# Designing a minibinder against a DUF4351 domain-containing protein

The target is a DUF4351 domain-containing protein from Eubacteriales.

Target sequence: MQSPIYQEWVKEERAEAEEKGRVEGRVETKQEDICKFLARRFGIDSAETQEKVQQLTNLEILDNVLTELFVANSLEEAQHVIKEGLNKYLQ

Starting binder: MAAEIIKSIFRYRAQMMFKRLDAFSEKREEDEDEEALDDLHDELLDMAIDESDKAQEFLNKLEEEEKKEEKSS

Modelled complex:
Amino acid sequence: MQSPIYQEWVKEERAEAEEKGRVEGRVETKQEDICKFLARRFGIDSAETQEKVQQLTNLEILDNVLTELFVANSLEEAQHVIKEGLNKYLQ
Amino acid sequence: MAAEIIKSIFRYRAQMMFKRLDAFSEKREEDEDEEALDDLHDELLDMAIDESDKAQEFLNKLEEEEKKEEKSS
């Protein structure tokens, strides 16, 4: 028999687990979007670049990278955007 | 400079487009039609990439106009 208090606790734990999975899925999706953007717009699809993007795990940094890639002028500027994202993450 | 202001506007548009893409990704997790929504997500990303290319063309034209104005003496 489940008490009302126990049912509330289970719902909260389930909601927290679902939120964590949603955040992790959003990170993976944004990393994939960045890699696709680099390949389709700038022709950058090296394994080295993909590994760098995978090190970006902060949603705010990932969003900033996408925005800066949108306005980037060249392949060199796009690579600089990735490097700057990593610098913000490591500092 | 006008080009810098326009670039800031394009940053704002990019933020709005990527927020839509992020919101779409959350809806995708809630729906049972994940394969169809994956295709739509990729289509939306391609539209953002195309918008990025057009924005660059516009910015290049604007920068050319600014250089012509600077040649006046």
């Amino acid at each position: 028999m489940q008490s009302p208090i126990y049912q509330e606790w289970v719902k909260e734990e389930r909601a927290e687990a679902e939120e964590k999975g949603r955040v992790e899925g959003r990170v993976e999706t944004k990393q994939e979007d960045i890699c696709k953007f680099l390949a389709r717009r700038f022709g950058i699809d090296s394994a080295e670049t993909q590994e760098k993007v995978q090190q970006l795990t902060n949603l705010e940094i990932l969003d900033n990278v996408l925005t800066e890639l949108f306005v980037a002028n060249s392949l060199e500027e796009a690579q600089h955007v990735i490097k700057e994202g990593l610098n913000k993450y490591l500092q | 400079m006008a080009a810098e202001i326009i670039k800031s506007i394009f940053r704002y548009r990019a933020q709005m487009m990527f927020k839509r893409l992020d919101a779409f990704s959350e809806k995708r997790e809630e729906d049972e039609d994940e394969e169809a929504l994956d295709d739509l997500h990729d289509e939306l990303l391609d539209m953002a990439i195309d918008e990025s290319d057009k924005a660059q063309e516009f910015l290049n034209k604007l920068e050319e106009e600014e250089k012509k104005e600077e040649k006046s003496s």

Nothing here has been measured: every structure and every effect on binding is a model's prediction.

## 1. M17I and L45Y

The mutant carrying M17I and L45Y ranks far lower than the starting design. Originally, binder Met17 rests against target Phe70, and binder Leu45 against target Asp33 and Lys36. The mutant cannot be placed reliably on the target. Isoleucine's branch near the backbone or tyrosine's bulk could disturb the fit, but their effects cannot be separated.

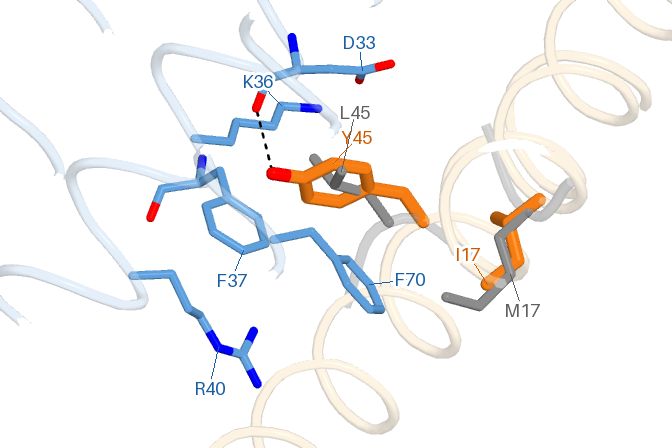
L45Y and M17I near target Asp33, Lys36, Phe37, Arg40 and Phe70, with old side chains gray, new ones orange and target residues blue. The close-ups each come from a single predicted structure, whose polar contacts are dashed; some don't hold up in repeat predictions, and the text doesn't count them.

## 2. I6A

I6A leaves the ranking about where it was. Neither isoleucine nor alanine at this position in the binder's first helix keeps contact with the target, which probably explains the tolerance. Elsewhere, target Arg40 exchanges a salt bridge with binder Asp42 for one with Asp50. The starting design remains the incumbent, the best so far.

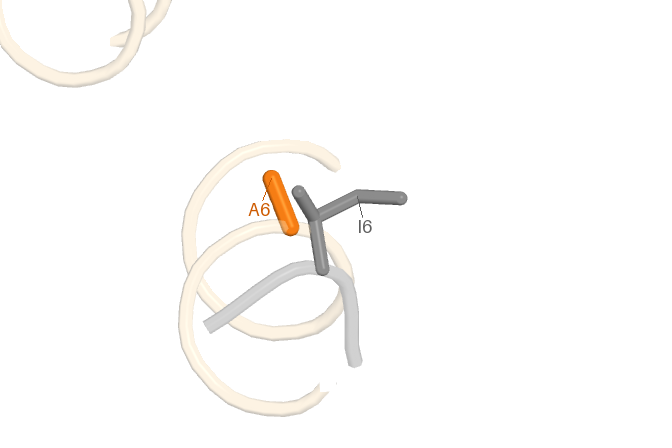
I6A, with no target residue close enough to be drawn.

## 3. A14D, L21I and E29D

Together, A14D, L21I and E29D are predicted to diminish binding sharply. In the incumbent, Ala14 lies against target Thr67 and Phe70, while binder Leu21 only grazes target Asp33, and binder Glu29 grazes target Arg22 and Gly25. No dependable complex emerges for the mutant. Burying aspartate's charge beside an aromatic ring is a plausible cost, although the other substitutions may contribute.

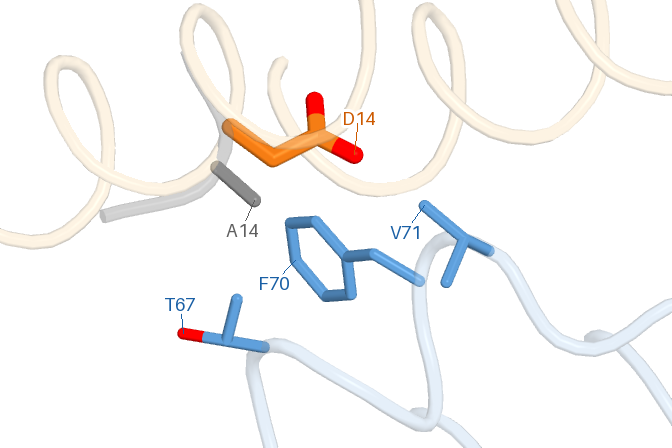
A14D beside target Thr67, Phe70 and Val71.

## 4. A14T and D53A

The calculation disfavors A14T with D53A. Binder Thr14 keeps alanine's contacts with target Thr67 and Phe70, and binder Ala53 settles against target Arg41, which aspartate only brushed. Binder Glu29 also gains a salt bridge with target Arg22. However, binder Met17 and Phe18 both lose target Phe70, and Phe18 loses target Phe37. The larger threonine may push this hydrophobic cluster apart, though it is not tested alone.

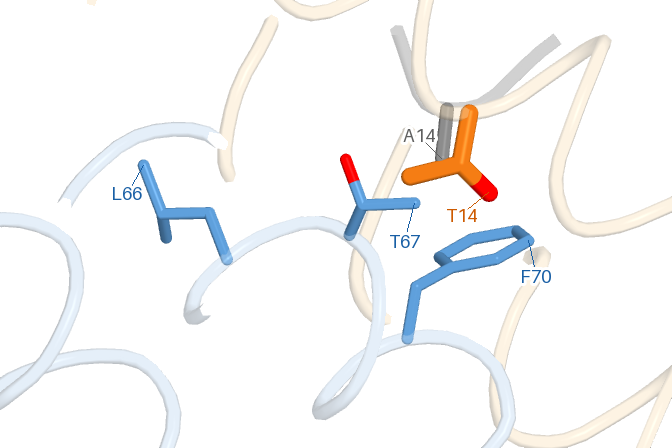
A14T beside target Leu66, Thr67 and Phe70.

## 5. R11Y, S52M and Q56L

R11Y, S52M and Q56L together are expected to hurt badly. In the incumbent, Arg11 forms a salt bridge with target Glu68, Ser52 hydrogen-bonds to target Arg41 and the backbone of Phe70, and Gln56 touches target Asn73. The mutant's position on the target is uncertain. Tyrosine lacks arginine's charge and methionine lacks serine's hydroxyl, so lost polar interactions are a reasonable suspect.

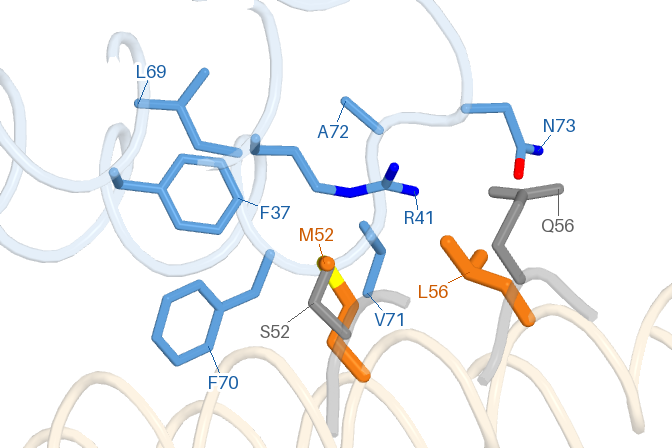
S52M and Q56L near target Phe37, Arg41, Phe70, Val71 and Asn73.

## 6. F18R

On its own, F18R ranks lower than the incumbent. Binder Phe18 sits among target Phe37, Leu66, Thr67 and Phe70, and with arginine there the model finds no convincing arrangement. This largely nonpolar patch probably suits an aromatic ring better than a charged group that is costly to strip of water.

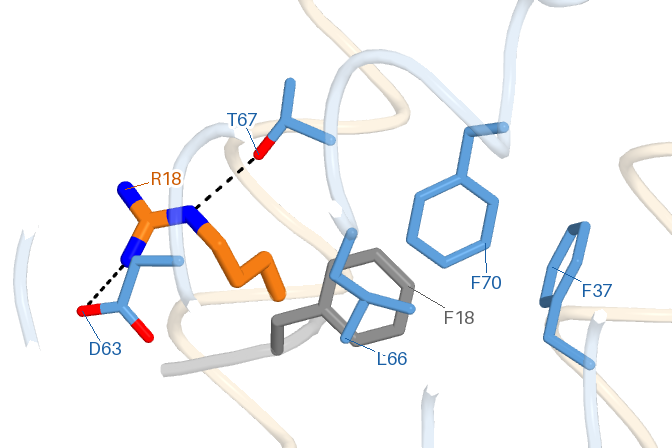
F18R among target Phe37, Asp63, Leu66, Thr67 and Phe70.

## 7. R11A and D46Y

Combining R11A with D46Y is predicted to diminish binding. The substitutions remove salt-bridge partners on separate helices: binder Arg11 pairs with target Glu68, and binder Asp46 with target Arg40. Alanine also lacks the long chain that arginine lays against target Thr67 and Val71. The mutant has no trustworthy placement, and either substitution could be responsible.

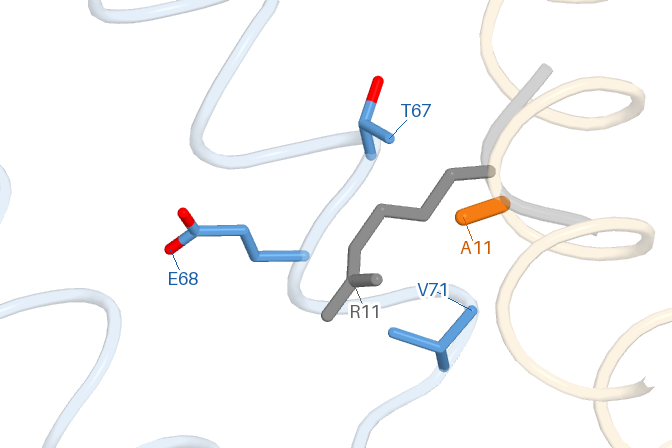
R11A near target Thr67, Glu68 and Val71.

## 8. D53K

D53K is favored by the calculation and becomes the incumbent. Where aspartate only brushed target Arg41, binder Lys53 lies against it, while binder Ser52 loses its backbone hydrogen bond to that arginine. Charge alone would suggest the opposite outcome, since lysine and arginine repel. Contact along lysine's hydrocarbon chain may compensate, as may its greater preference for helices.

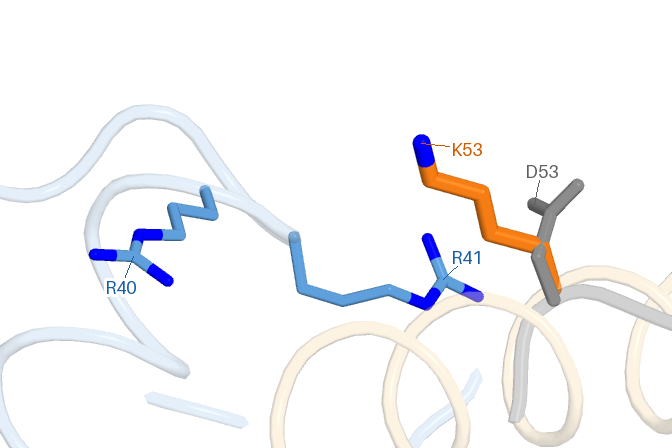
D53K near target Arg40 and Arg41.

## 9. Q56V

Q56V is expected to help, and is carried forward. In the incumbent, Gln56 touches target Asn73 and hydrogen-bonds to its backbone and to target Arg41. Valine gives up those bonds but contacts both target Val71 and Asn73. Elsewhere, binder Ala14 and Phe18 lose target Thr67. A compact nonpolar contact seems worth more here than exposed hydrogen bonds, for which water competes.

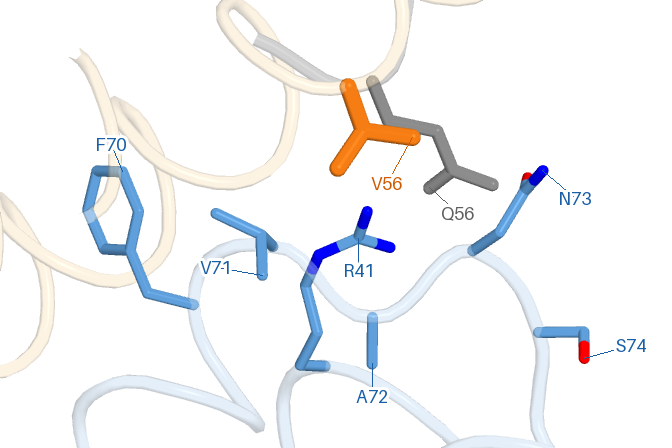
Q56V near target Arg41, Phe70, Val71 and Asn73.

## 10. M1S and M17L

With M1S and M17L, the mutant ranks higher and takes over as the incumbent. Binder position 1 has no lasting target contact before or after. Binder Leu17 keeps methionine's contact with target Phe70, and binder Ala14 regains target Thr67. Leucine suits a helix better than the isoleucine in mutant 1 and may seat this surface well, but neither substitution is isolated.

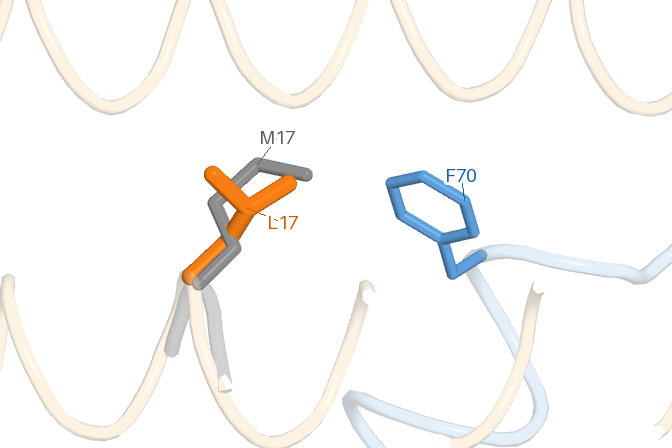
M17L beside target Phe70.

## 11. I5E, R11E and D46G

The set I5E, R11E and D46G is disfavored. Binder position 5 stays clear of the target. Binder Glu11 still touches target Thr67 and Val71 but loses the salt bridge to Glu68, whose charge it now shares. Binder Gly46 cannot pair with target Arg40, and binder Leu17 loses target Phe70. As in mutant 7, the missing charge pairs are a likely cause, and glycine may also loosen the helix.

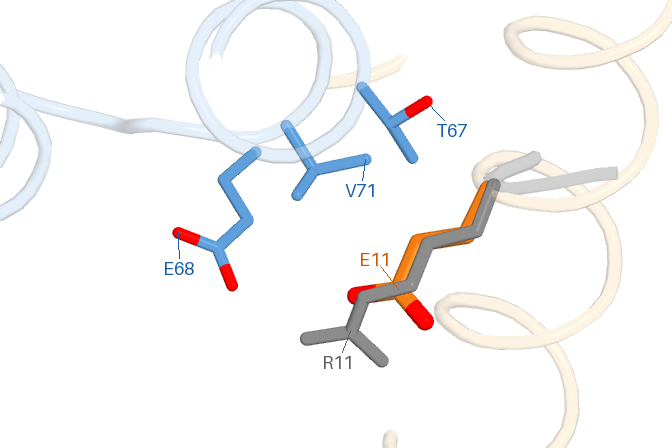
R11E near target Thr67, Glu68 and Val71.

## 12. K67E

K67E makes no appreciable difference to the ranking and is not kept. Binder position 67, late in the second helix, makes no persistent target contact with either side chain. A charge reversal probably matters little when it has no partner across the interface.

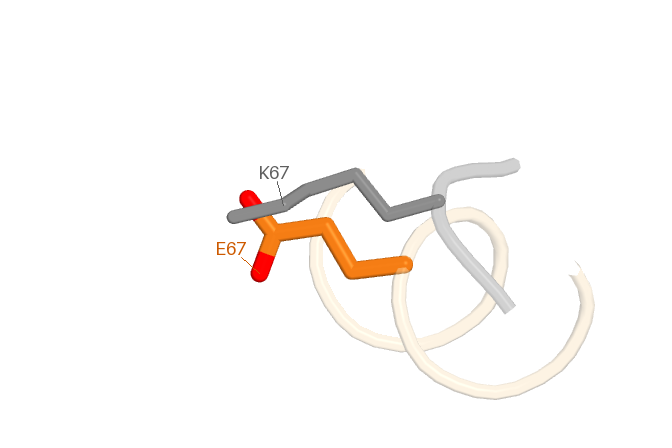
K67E, with no target residue within drawing range.

## 13. D46E, E51D and S52E

D46E, E51D and S52E send the mutant far down the ranking. Binder Glu46 touches target Arg40 without aspartate's salt bridge, and the shorter binder Asp51 no longer reaches target Phe70. Binder Glu52 still touches Phe70 but loses serine's hydrogen bonds to its backbone and to target Arg41.

Elsewhere, binder Asp50 replaces Asp42 as a partner of target Arg40, and binder His41 gains target Thr29, while binder Phe18 and Lys53 lose target Phe37 and Arg41, respectively. Both this mutant and mutant 5 enlarge Ser52, suggesting a need for a small hydrogen-bonding residue, though neither isolates it.

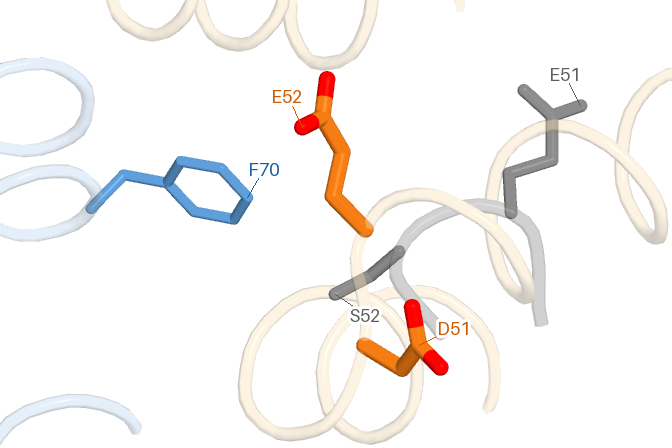
S52E and E51D near target Phe70, with the old binder superimposed on the new pose.

## 14. Q15K

The calculation is essentially indifferent to Q15K, so the incumbent stays. Binder Gln15 rests on target Thr67, whereas lysine only skims it, and binder Leu17 loses target Phe70. Neither contact appears decisive in this setting.

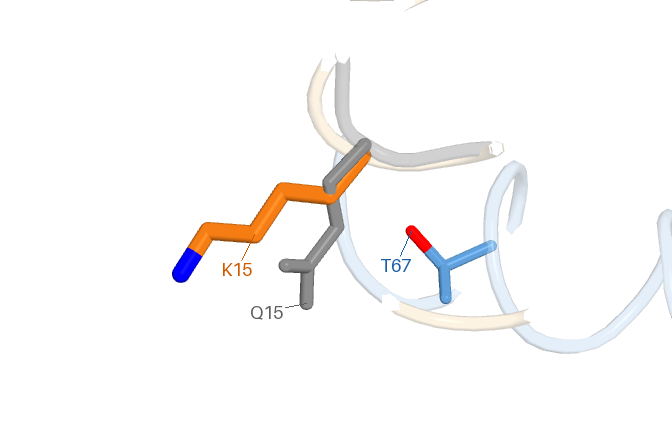
Q15K beside target Thr67.

## 15. E51A

E51A ranks about level with the incumbent and is not adopted. Binder Ala51 touches target Phe70 as glutamate did, suggesting that this contact needs no charge. Binder Asn60 gains a hydrogen bond to target Asn73, while binder Leu17 again loses target Phe70.

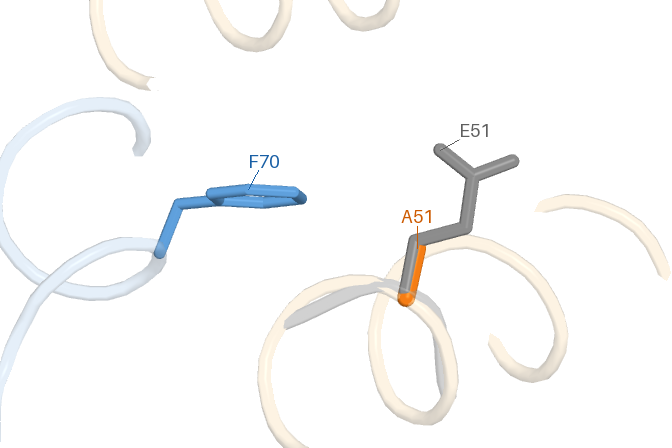
E51A beside target Phe70.

## 16. I9F, D38R and A48I

I9F, D38R and A48I are together predicted to boost binding, and all enter the incumbent. Binder positions 9 and 38 have no stable target contact before or after. Binder Ile48 fits against target Phe70, which alanine scarcely reached, while binder Phe18 gives up its contact with that ring. Added nonpolar bulk at 48 is the most direct explanation, but the other substitutions could act through the binder's fold or overall charge.

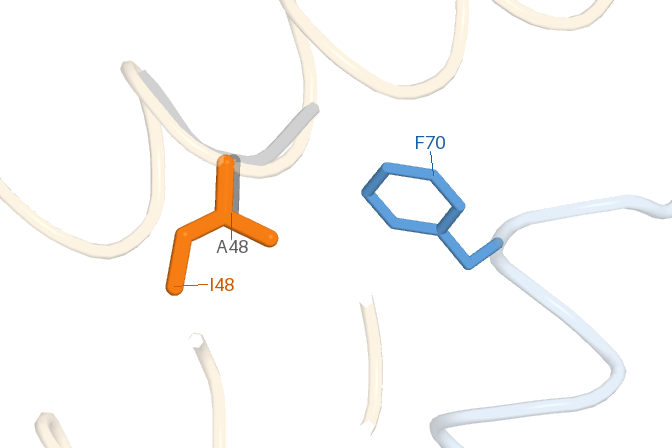
A48I beside target Phe70.

## 17. A14Y and V56T

The calculation strongly disfavors A14Y with V56T. Binder Tyr14 adds target Leu66 to alanine's contacts, and binder Thr56 keeps valine's contacts while hydrogen-bonding to target Arg41. Yet binder Leu17 loses target Phe70, binder Phe18 loses target Phe37, and binder Ser52 loses its bond to target Arg41. Binder Asp22 also approaches the like-charged target Asp63. As with mutant 4, a larger residue at 14 may wedge the surfaces apart, although V56T could share the cost.

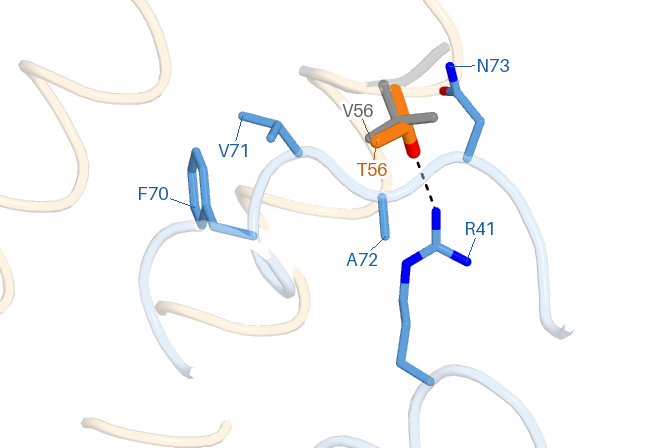
V56T near target Arg41, Phe70, Val71 and Asn73.

## What the target wants from a binder

The best design overall is mutant 16, carrying M1S, I9F, M17L, D38R, A48I, D53K and Q56V. It ranks far higher than the start, and its interface is predicted with confidence.

Final binder: SAAEIIKSFFRYRAQMLFKRLDAFSEKREEDEDEEALRDLHDELLDMIIDESKKAVEFLNKLEEEEKKEEKSS

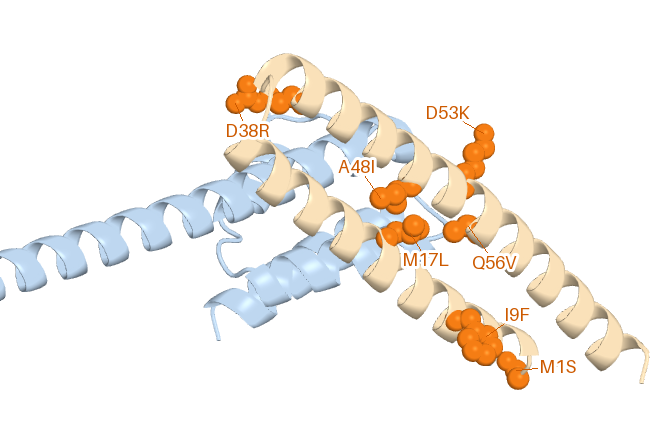
The final complex, with the target pale blue, the binder pale orange and side chains that differ from the start shown as orange spheres.

The predictions favor a closely fitted, largely nonpolar center. Binder Ala14, Leu17 and Ile48 gather around target Phe70, while binder Phe18 covers target Phe37 and Leu66. Position 14 appears to need a small residue, 18 an aromatic or otherwise nonpolar one, and 17 and 48 suit medium-sized hydrophobic chains. Binder Leu45 and Ile49 extend the contact along target Asp33, Lys36, Phe37, Arg40 and Arg41, though neither is tested alone.

Around this center, the favored designs keep complementary charges: binder Arg11 with target Glu68, and binder Asp42 and Asp46 with target Arg40. Untested salt bridges also link binder Asp22 to target Arg26 and Lys30, and binder Glu26 to target Arg22. The calculation prefers to retain the small hydroxyl-bearing binder Ser52, and favors binder Lys53 against target Arg41 and binder Val56 against target Val71 and Asn73.

Binder positions 6, 15, 51 and 67 tolerate the single substitutions tried. The predictions argue against a charge at 18 and, from combined substitutions only, against enlarging 14 or 52 or removing the salt bridges at 11 and 46.